Biochemist: The target is a dUTP diphosphatase from Clostridiaceae: MKIRIKYFDGAVRLKKIAKGNWIDVYSNKDVFVKEGERAMIPLGFALELPAGWEAHLAPRSSTFKTWGIIQTNSVGVVDDTYIGDEDQWHMPVYCLQSKDEDSSEGKGTWVRKGDKIGQFRIMEVMPSIEFEEVESFGNANRGGFGTTGKN

The starting binder is an antibody Fv: VH: QVQLVQSGAEVKKPGASVKVSCKASGYTFTDPYIHWVRQAPGQGLEWMGTISLDDNYTNYAQKFQGRVSMTRDTSTSTVYMELSSLRYEDTAVYYCARKDLSGLFSNRMSGNWGFDYWGQGTLVTVSS VL: QSVLTQPASVSGSPGQSITISCTGTSSDFDDRYRISWYQQHPGKAPKLMIYEDSKRSSGVSSRFSGSKSGNTASLTISGLQAEDEADYYCFSTLIGNQKVFGGGTKLTVL

Modelled complex:
């Protein structure tokens, strides 16, 4: 699959490294996120998703350990309408744990241009679903919580 | 609070140029783009173009190609719209406008094409 | 030639619902592009009412709602009030990244 991408000035170019891996994304600005406050971290690119596809943006496993920030929208969903030249991707964050307590900006954390703060994948949009309400599935229970083995 | 403050009213002769400024202030979740929109007396709104505060990006409406030039001063968070070879029909109120990125704190980033913030408008009158 | 077409005027009585349409051509109006709606009282800057087809801007009454079907967007104002009397404009991005307002609709509250 070929997807058109537009980079903003100075952006780290994205790479798809291995089949099945998510794509790392990078901050495109130095942003100080004050402890207890929100910020928008520009990611330096816009992406022309094909019609019927969406993207899911999430932090990396190291994001909180490294910067003390959490992604405020849990998983960012970028849909196939966010495809314009001006539609730069952002990661919305909240600083829960300061990593730069001695900065001239006060308590908080610096996210620097080029910092690998997140990752995304793409998926086809969810298919049409119609729920059929039932009283019982008729399946055996799997168990697992509080279940003890036989003797 | 976000504010867009524009320069004052201008009177110009046909064939002259006008340069209108728009200073952005009081904002922490900024879309870098400032849009220029004009409205002739008794007429509708007309998009003229877009300029980025963050880089050299401009996107001009095809109607104004060759007559409009947009520039920025990042040190003052100010953009300028210059319209040259003025005609009587360029008499209008010129607005700058900007969208608010705070909607991107939701769990879905979709096309957010709404101008939440507008300058007060600058009347440009072209008369002999 | 891309134009967002709106009726020149609509009218309604207080308490009624009215709908303002905004229709684009299929050649210039990609249904992936979102519509926003603006209210403008005389002598004032426009005010954003609806964005992304159907989302209300902050502080906008729930009496205002937006929808889009095919190449036609609609702004519906329920429980019409005197202060709703204003000009209303739709707006979108066209193919080729040009941006356009509709011609505007004058709403009169009788």

Where do they meet?

Structural biologist: Every structure and effect here is a prediction, with no measurements behind it. HC and LC mark the binder's heavy and light chains, each numbered sequentially. CDR-H3 lies along target Val77 to Thr81 and reaches a patch formed by Arg38, Ala39, Met40 and Pro92. CDR-L1 sits by target Ala51 and Asp80, and both chains approach Glu86. Each round modifies the template, meaning the best design so far.

Biochemist: Does LC Arg32 to Tyr outperform the starting design at binding?

Structural biologist: No, they are predicted to perform alike, so the template stays. In CDR-L1, arginine hydrogen-bonds to the target's Leu49 backbone and rests against Ala51 and Asp80. Tyrosine keeps the Asp80 contact and picks up Ile83, apparently an even trade.

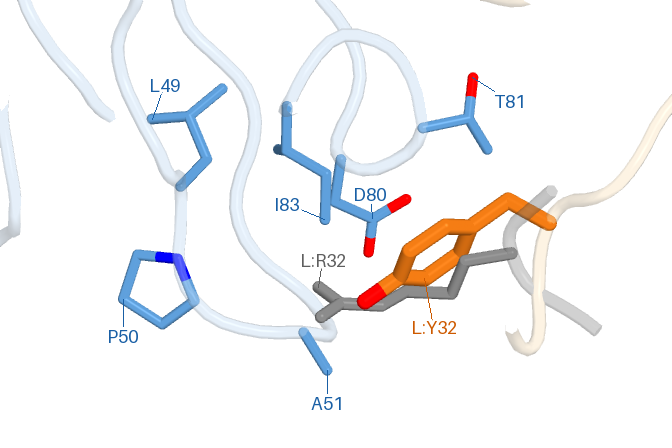
LC Arg32 to Tyr, with the old side chain gray, the new one orange, and target residues including Leu49, Asp80 and Ile83 blue. In every panel, a dashed line is a polar contact in that particular model; the text counts only contacts that most of the models share.

Biochemist: Would LC Arg32 to Gly make it bind any differently?

Structural biologist: Yes, far more weakly, by prediction. Glycine has no side chain to lay against target Ala51 and Asp80, and no reliable binding arrangement emerges. Lost packing and a looser loop are both plausible causes.

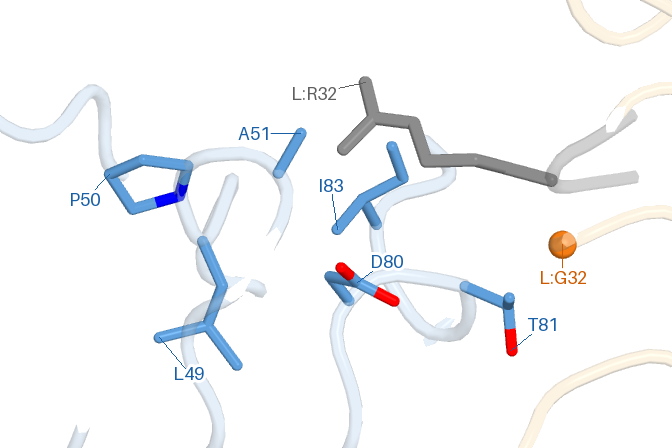
LC Arg32 to Gly, beside target Leu49, Ala51 and Asp80.

Biochemist: Should HC Phe105 to Pro, together with HC Ser106 to Asp, go into affinity maturation?

Structural biologist: Optional; predicted binding seems unaffected, and the pair is not carried forward. In CDR-H3, phenylalanine covers target Arg38, Ala39, Met40 and Pro92, whereas proline only grazes Pro92. HC residue 106 loses its backbone hydrogen bond to target Asn73. A new salt bridge from LC Arg34 to target Asp79 may compensate.

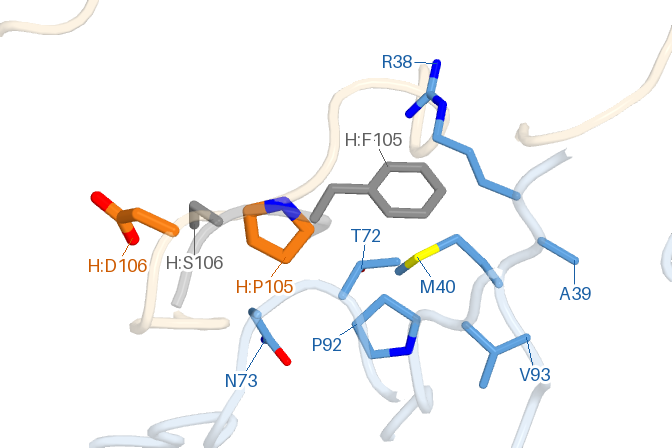
HC Phe105 to Pro and Ser106 to Asp, with target Arg38, Met40, Asn73 and Pro92.

Biochemist: Which way does affinity move with HC Tyr33 to Phe plus HC Tyr57 to Asn?

Structural biologist: Upward, in the predictions, and this becomes the template. In CDR-H1, the ring sheds its hydroxyl, stays against target Glu86 and adds Phe8, a suitably nonpolar partner. In CDR-H2, asparagine gives up tyrosine's contacts with target Glu86 and hydrogen-bonds to Lys6 instead. HC Asp55 also gains a hydrogen bond to the target's Asp9 backbone. Neither change can be credited alone.

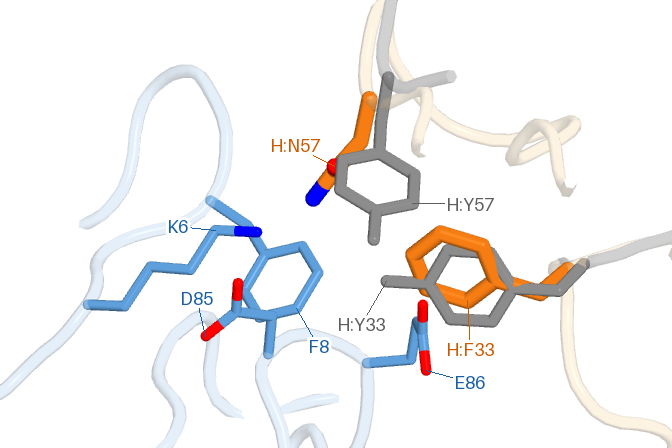
HC Tyr33 to Phe and Tyr57 to Asn, with target Lys6, Phe8 and Glu86.

Biochemist: Summarise the consequence of LC Arg32 to Gly on this template.

Structural biologist: Greatly reduced predicted binding, again. Here arginine hydrogen-bonds to the backbones of target Leu49 and Asp80 while keeping its packing. With glycine the complex becomes uncertain, so the HC changes do not appear to cover the loss.

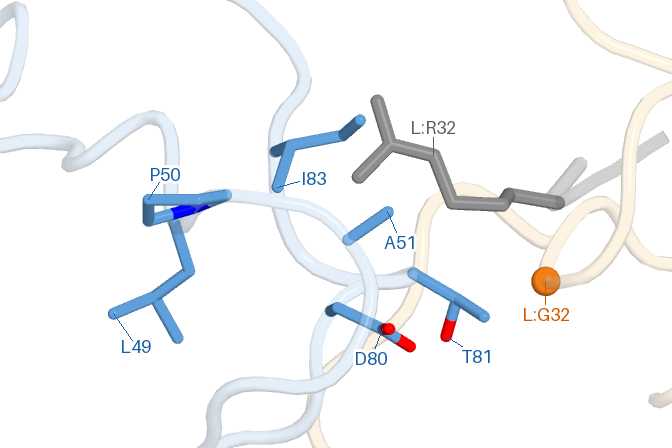
LC Arg32 to Gly, overlaid on the earlier design's pose near target Leu49, Ala51 and Asp80.

Biochemist: Does LC Arg32 to Thr outperform the template?

Structural biologist: No, it is predicted to underperform badly, and the binder cannot be placed with confidence. Short, branched threonine probably cannot fill arginine's place beside target Asp80. Given the earlier tolerance of tyrosine, size seems to matter more here than charge.

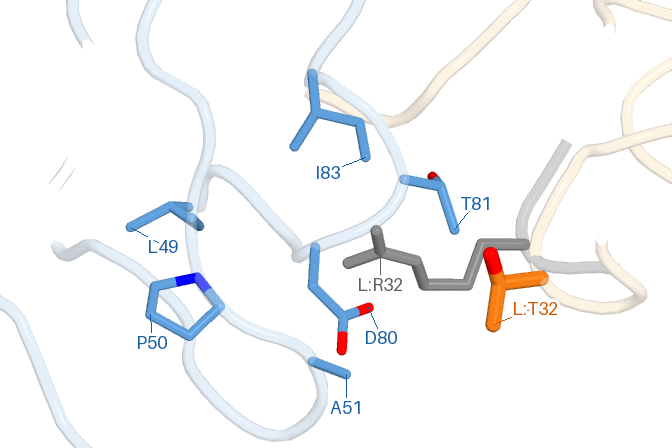
LC Arg32 to Thr, near target Leu49, Ala51 and Asp80.

Biochemist: Would HC Phe105 to Ser alter binding?

Structural biologist: Yes, it is expected to weaken. The ring's packing across target Arg38 to Met40 and Pro92 disappears, and small, polar serine finds no lasting partner. New contacts elsewhere, including HC Phe29 against target Met40, apparently fall short of replacing it.

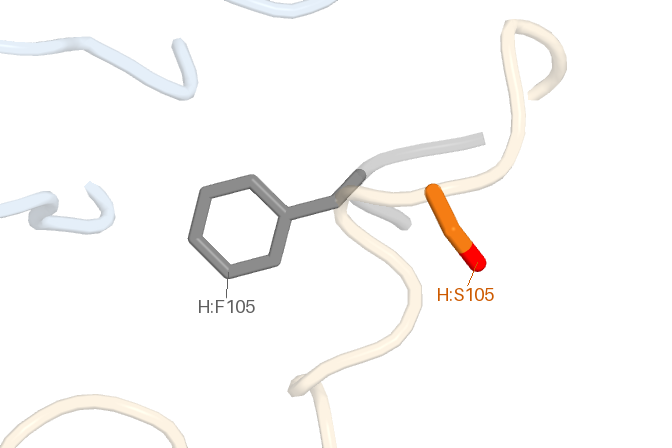
HC Phe105 to Ser, with the old binder overlaid on the new pose and no target residue close enough to draw.

Biochemist: Should HC Phe33 to Asp and LC Tyr33 to Arg go forward together?

Structural biologist: No; they seem to undermine modelled binding severely, leaving no dependable pose. In the template, HC Phe33 lies against target Phe8 and Glu86, and LC Tyr33 against target Ile83. Both rings give way to charges, and aspartate may repel Glu86, but the blame cannot be divided.

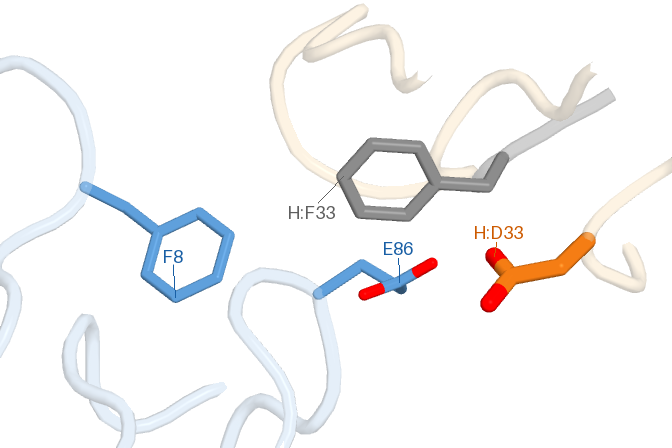
HC Phe33 to Asp, beside target Phe8 and Glu86.

Biochemist: Where does affinity go with HC Gly111 to Phe?

Structural biologist: Downward, as computed. This CDR-H3 glycine hydrogen-bonds through its backbone to target Thr81. Phenylalanine leans on Tyr82 instead, and HC Met109 loses its backbone pairing with target Asp79. The added bulk probably disturbs the close approach that backbone bonding requires.

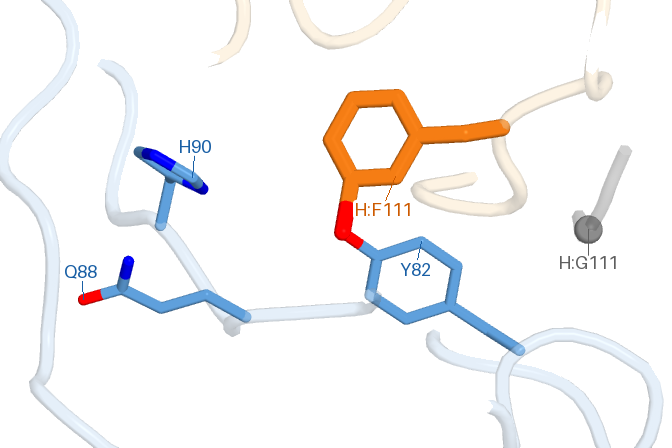
HC Gly111 to Phe, with the old binder overlaid on the new pose near target Tyr82, Gln88 and His90.

Biochemist: Sum up HC Asp55 to Arg combined with HC Asn59 to Arg.

Structural biologist: Sharply reduced predicted binding, with no convincing placement. HC Asp55 sits near the like charge of target Asp9, yet packs against it and bonds to its backbone. HC Asn59 only brushes target Glu86. Arginines look attractive beside those acids, but may be too bulky for this part of CDR-H2. Either change could be responsible.

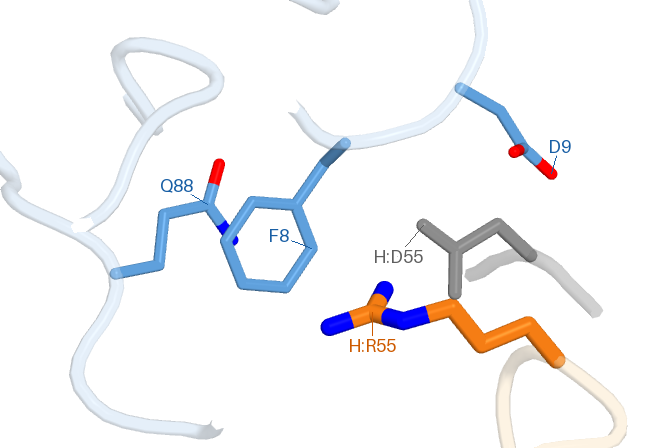
HC Asp55 to Arg, with target Phe8, Asp9 and Gln88.

Biochemist: Does HC Asp55 to Pro bind better than the template?

Structural biologist: No, it is predicted to do far worse, and its pose is unresolved. Proline removes the like charge beside target Asp9, but cannot donate a hydrogen bond and restricts the backbone. The local fit of aspartate seems to outweigh any repulsion.

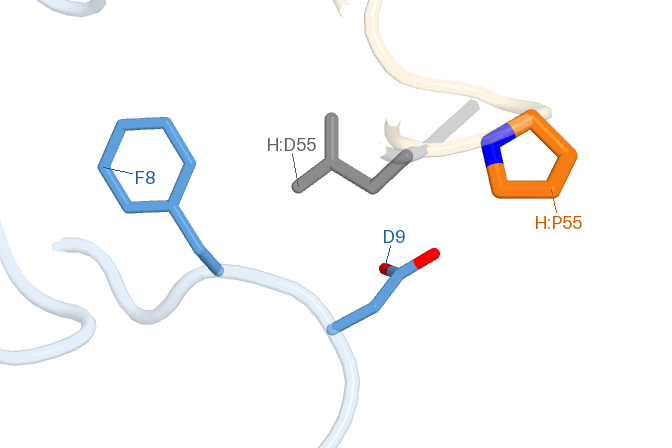
HC Asp55 to Pro, overlaid on the earlier design's pose beside target Phe8 and Asp9.

Biochemist: Would HC Arg108 to Lys with HC Ser110 to Tyr bind any differently?

Structural biologist: Yes, much more weakly in the predictions, with no trustworthy complex. In CDR-H3, arginine forms salt bridges with target Glu54 and Asp79, while serine hydrogen-bonds to Asp79. Lysine keeps the charge but lacks arginine's broad bonding group, and tyrosine may crowd the site. This round cannot separate those effects.

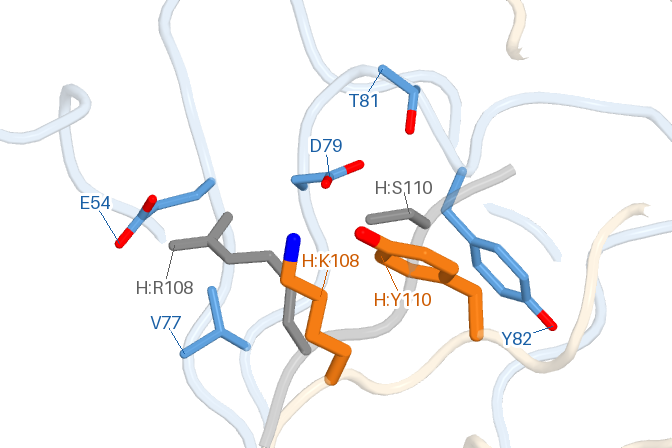
HC Arg108 to Lys and Ser110 to Tyr, overlaid on the earlier design's pose near target Glu54, Asp79 and Tyr82.

Biochemist: Should HC Ser110 to Leu, alone, be adopted?

Structural biologist: No; it seems to undermine predicted binding. Leucine loses the hydrogen bond to target Asp79 and scarcely reaches Tyr82. HC Arg108 loses its bridge to target Glu54, while HC Met109 and Gly111 lose backbone pairing with target Asp79 and Thr81. A small polar residue probably keeps this whole stretch seated.

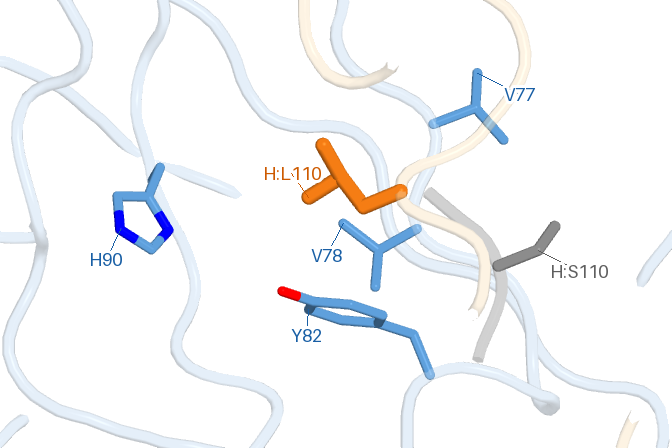
HC Ser110 to Leu, with the old binder overlaid on the new pose near target Val77, Val78 and Tyr82.

Biochemist: Which direction does affinity take with HC Leu101 to Phe?

Structural biologist: Downward, by prediction. This CDR-H3 leucine only skims target Met40 and His90. Phenylalanine packs against both, and HC Phe29 gains contact with Met40, so the contacts do not explain the decline.

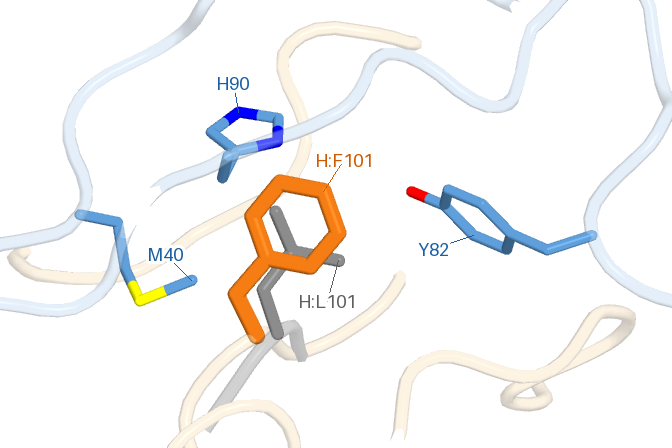
HC Leu101 to Phe, with target Met40, Tyr82 and His90.

Biochemist: Summarise what LC Asn97 to Ser does.

Structural biologist: Enhanced predicted binding, and it joins the template. In CDR-L3, asparagine rests on target Asp85 and hydrogen-bonds to Glu86. The shorter serine keeps that packing and bonds instead to both the side chain and backbone of Asp85, a good use of a hydroxyl.

CDR-H3 also adjusts. HC Phe105 gains backbone hydrogen bonds to target Thr72 and Asn73, and HC Leu101 settles against target His90. Meanwhile HC Ser106, Asn107 and Arg108 lose their bonds to target Asn73, Val77 and Glu54, respectively. The benefit may therefore not be purely local.

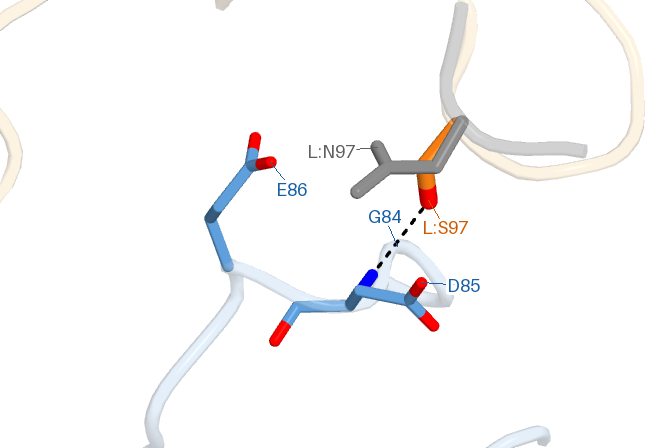
LC Asn97 to Ser, beside target Gly84, Asp85 and Glu86.

Biochemist: Does HC Phe105 to Gln outperform this template?

Structural biologist: No, its computed binding is far poorer. Phenylalanine's broad packing and its backbone bonds to target Thr72 and Asn73 give way to a glancing contact with Arg38. HC Leu104 also leaves target Met40, and restored bonds to target Val77 and Glu54 apparently cannot compensate. As with serine, a polar side chain seems ill suited to this patch.

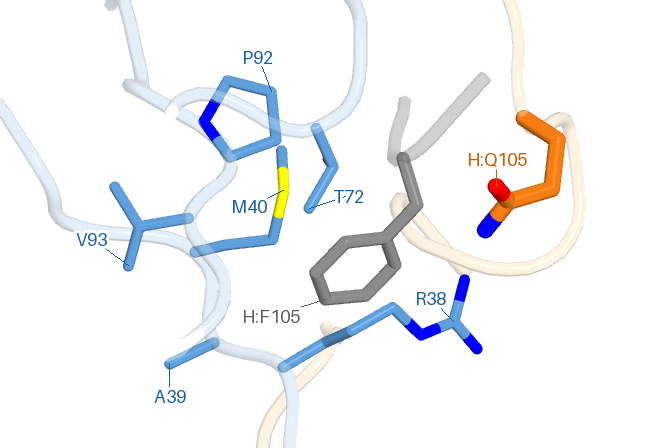
HC Phe105 to Gln, with target Arg38, Met40, Thr72 and Pro92.

Biochemist: Which design is best overall?

Structural biologist: The one carrying HC Tyr33 to Phe, HC Tyr57 to Asn and LC Asn97 to Ser. It is predicted to bind far better than the start, with moderate confidence in its interface. Its sequence is: VH: QVQLVQSGAEVKKPGASVKVSCKASGYTFTDPFIHWVRQAPGQGLEWMGTISLDDNNTNYAQKFQGRVSMTRDTSTSTVYMELSSLRYEDTAVYYCARKDLSGLFSNRMSGNWGFDYWGQGTLVTVSS VL: QSVLTQPASVSGSPGQSITISCTGTSSDFDDRYRISWYQQHPGKAPKLMIYEDSKRSSGVSSRFSGSKSGNTASLTISGLQAEDEADYYCFSTLIGSQKVFGGGTKLTVL

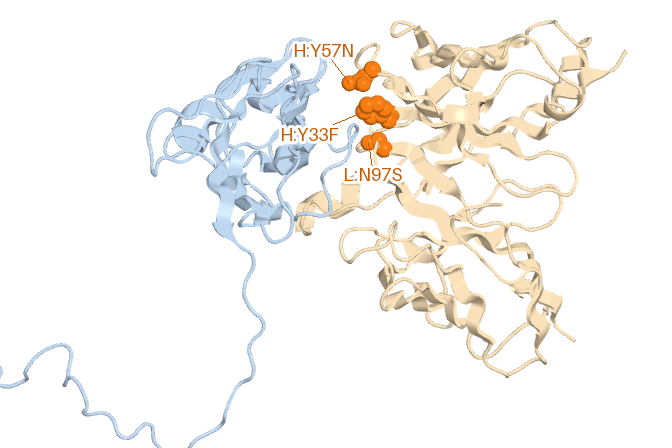
The whole final complex, with the target pale blue, the binder pale orange and side chains that differ from the start as orange spheres.

Biochemist: What does this target want from a binder?

Structural biologist: The predictions favor a CDR-H3 backbone lying close along target Val77 to Thr81, with HC Arg108 and small, polar Ser110 engaging Asp79, and glycine at HC 111. They favor phenylalanine at HC 105 over target Met40 and Pro92, although proline is tolerated alongside HC Asp106 in the starting design. LC 32 suits a large side chain, such as arginine or tyrosine, against target Asp80, and LC 97 a small hydroxyl for target Asp85. HC Phe33 and Asn57 are favored as a pair by target Phe8 and Lys6, with HC Asp55 retained.

They disfavor shortening LC 32, making HC 105 polar, adding bulk at HC 101, 110 or 111, and replacing both position 33 rings with charges. Even beside this target's acidic residues, added positive charge is no dependable substitute for existing packing and hydrogen bonds.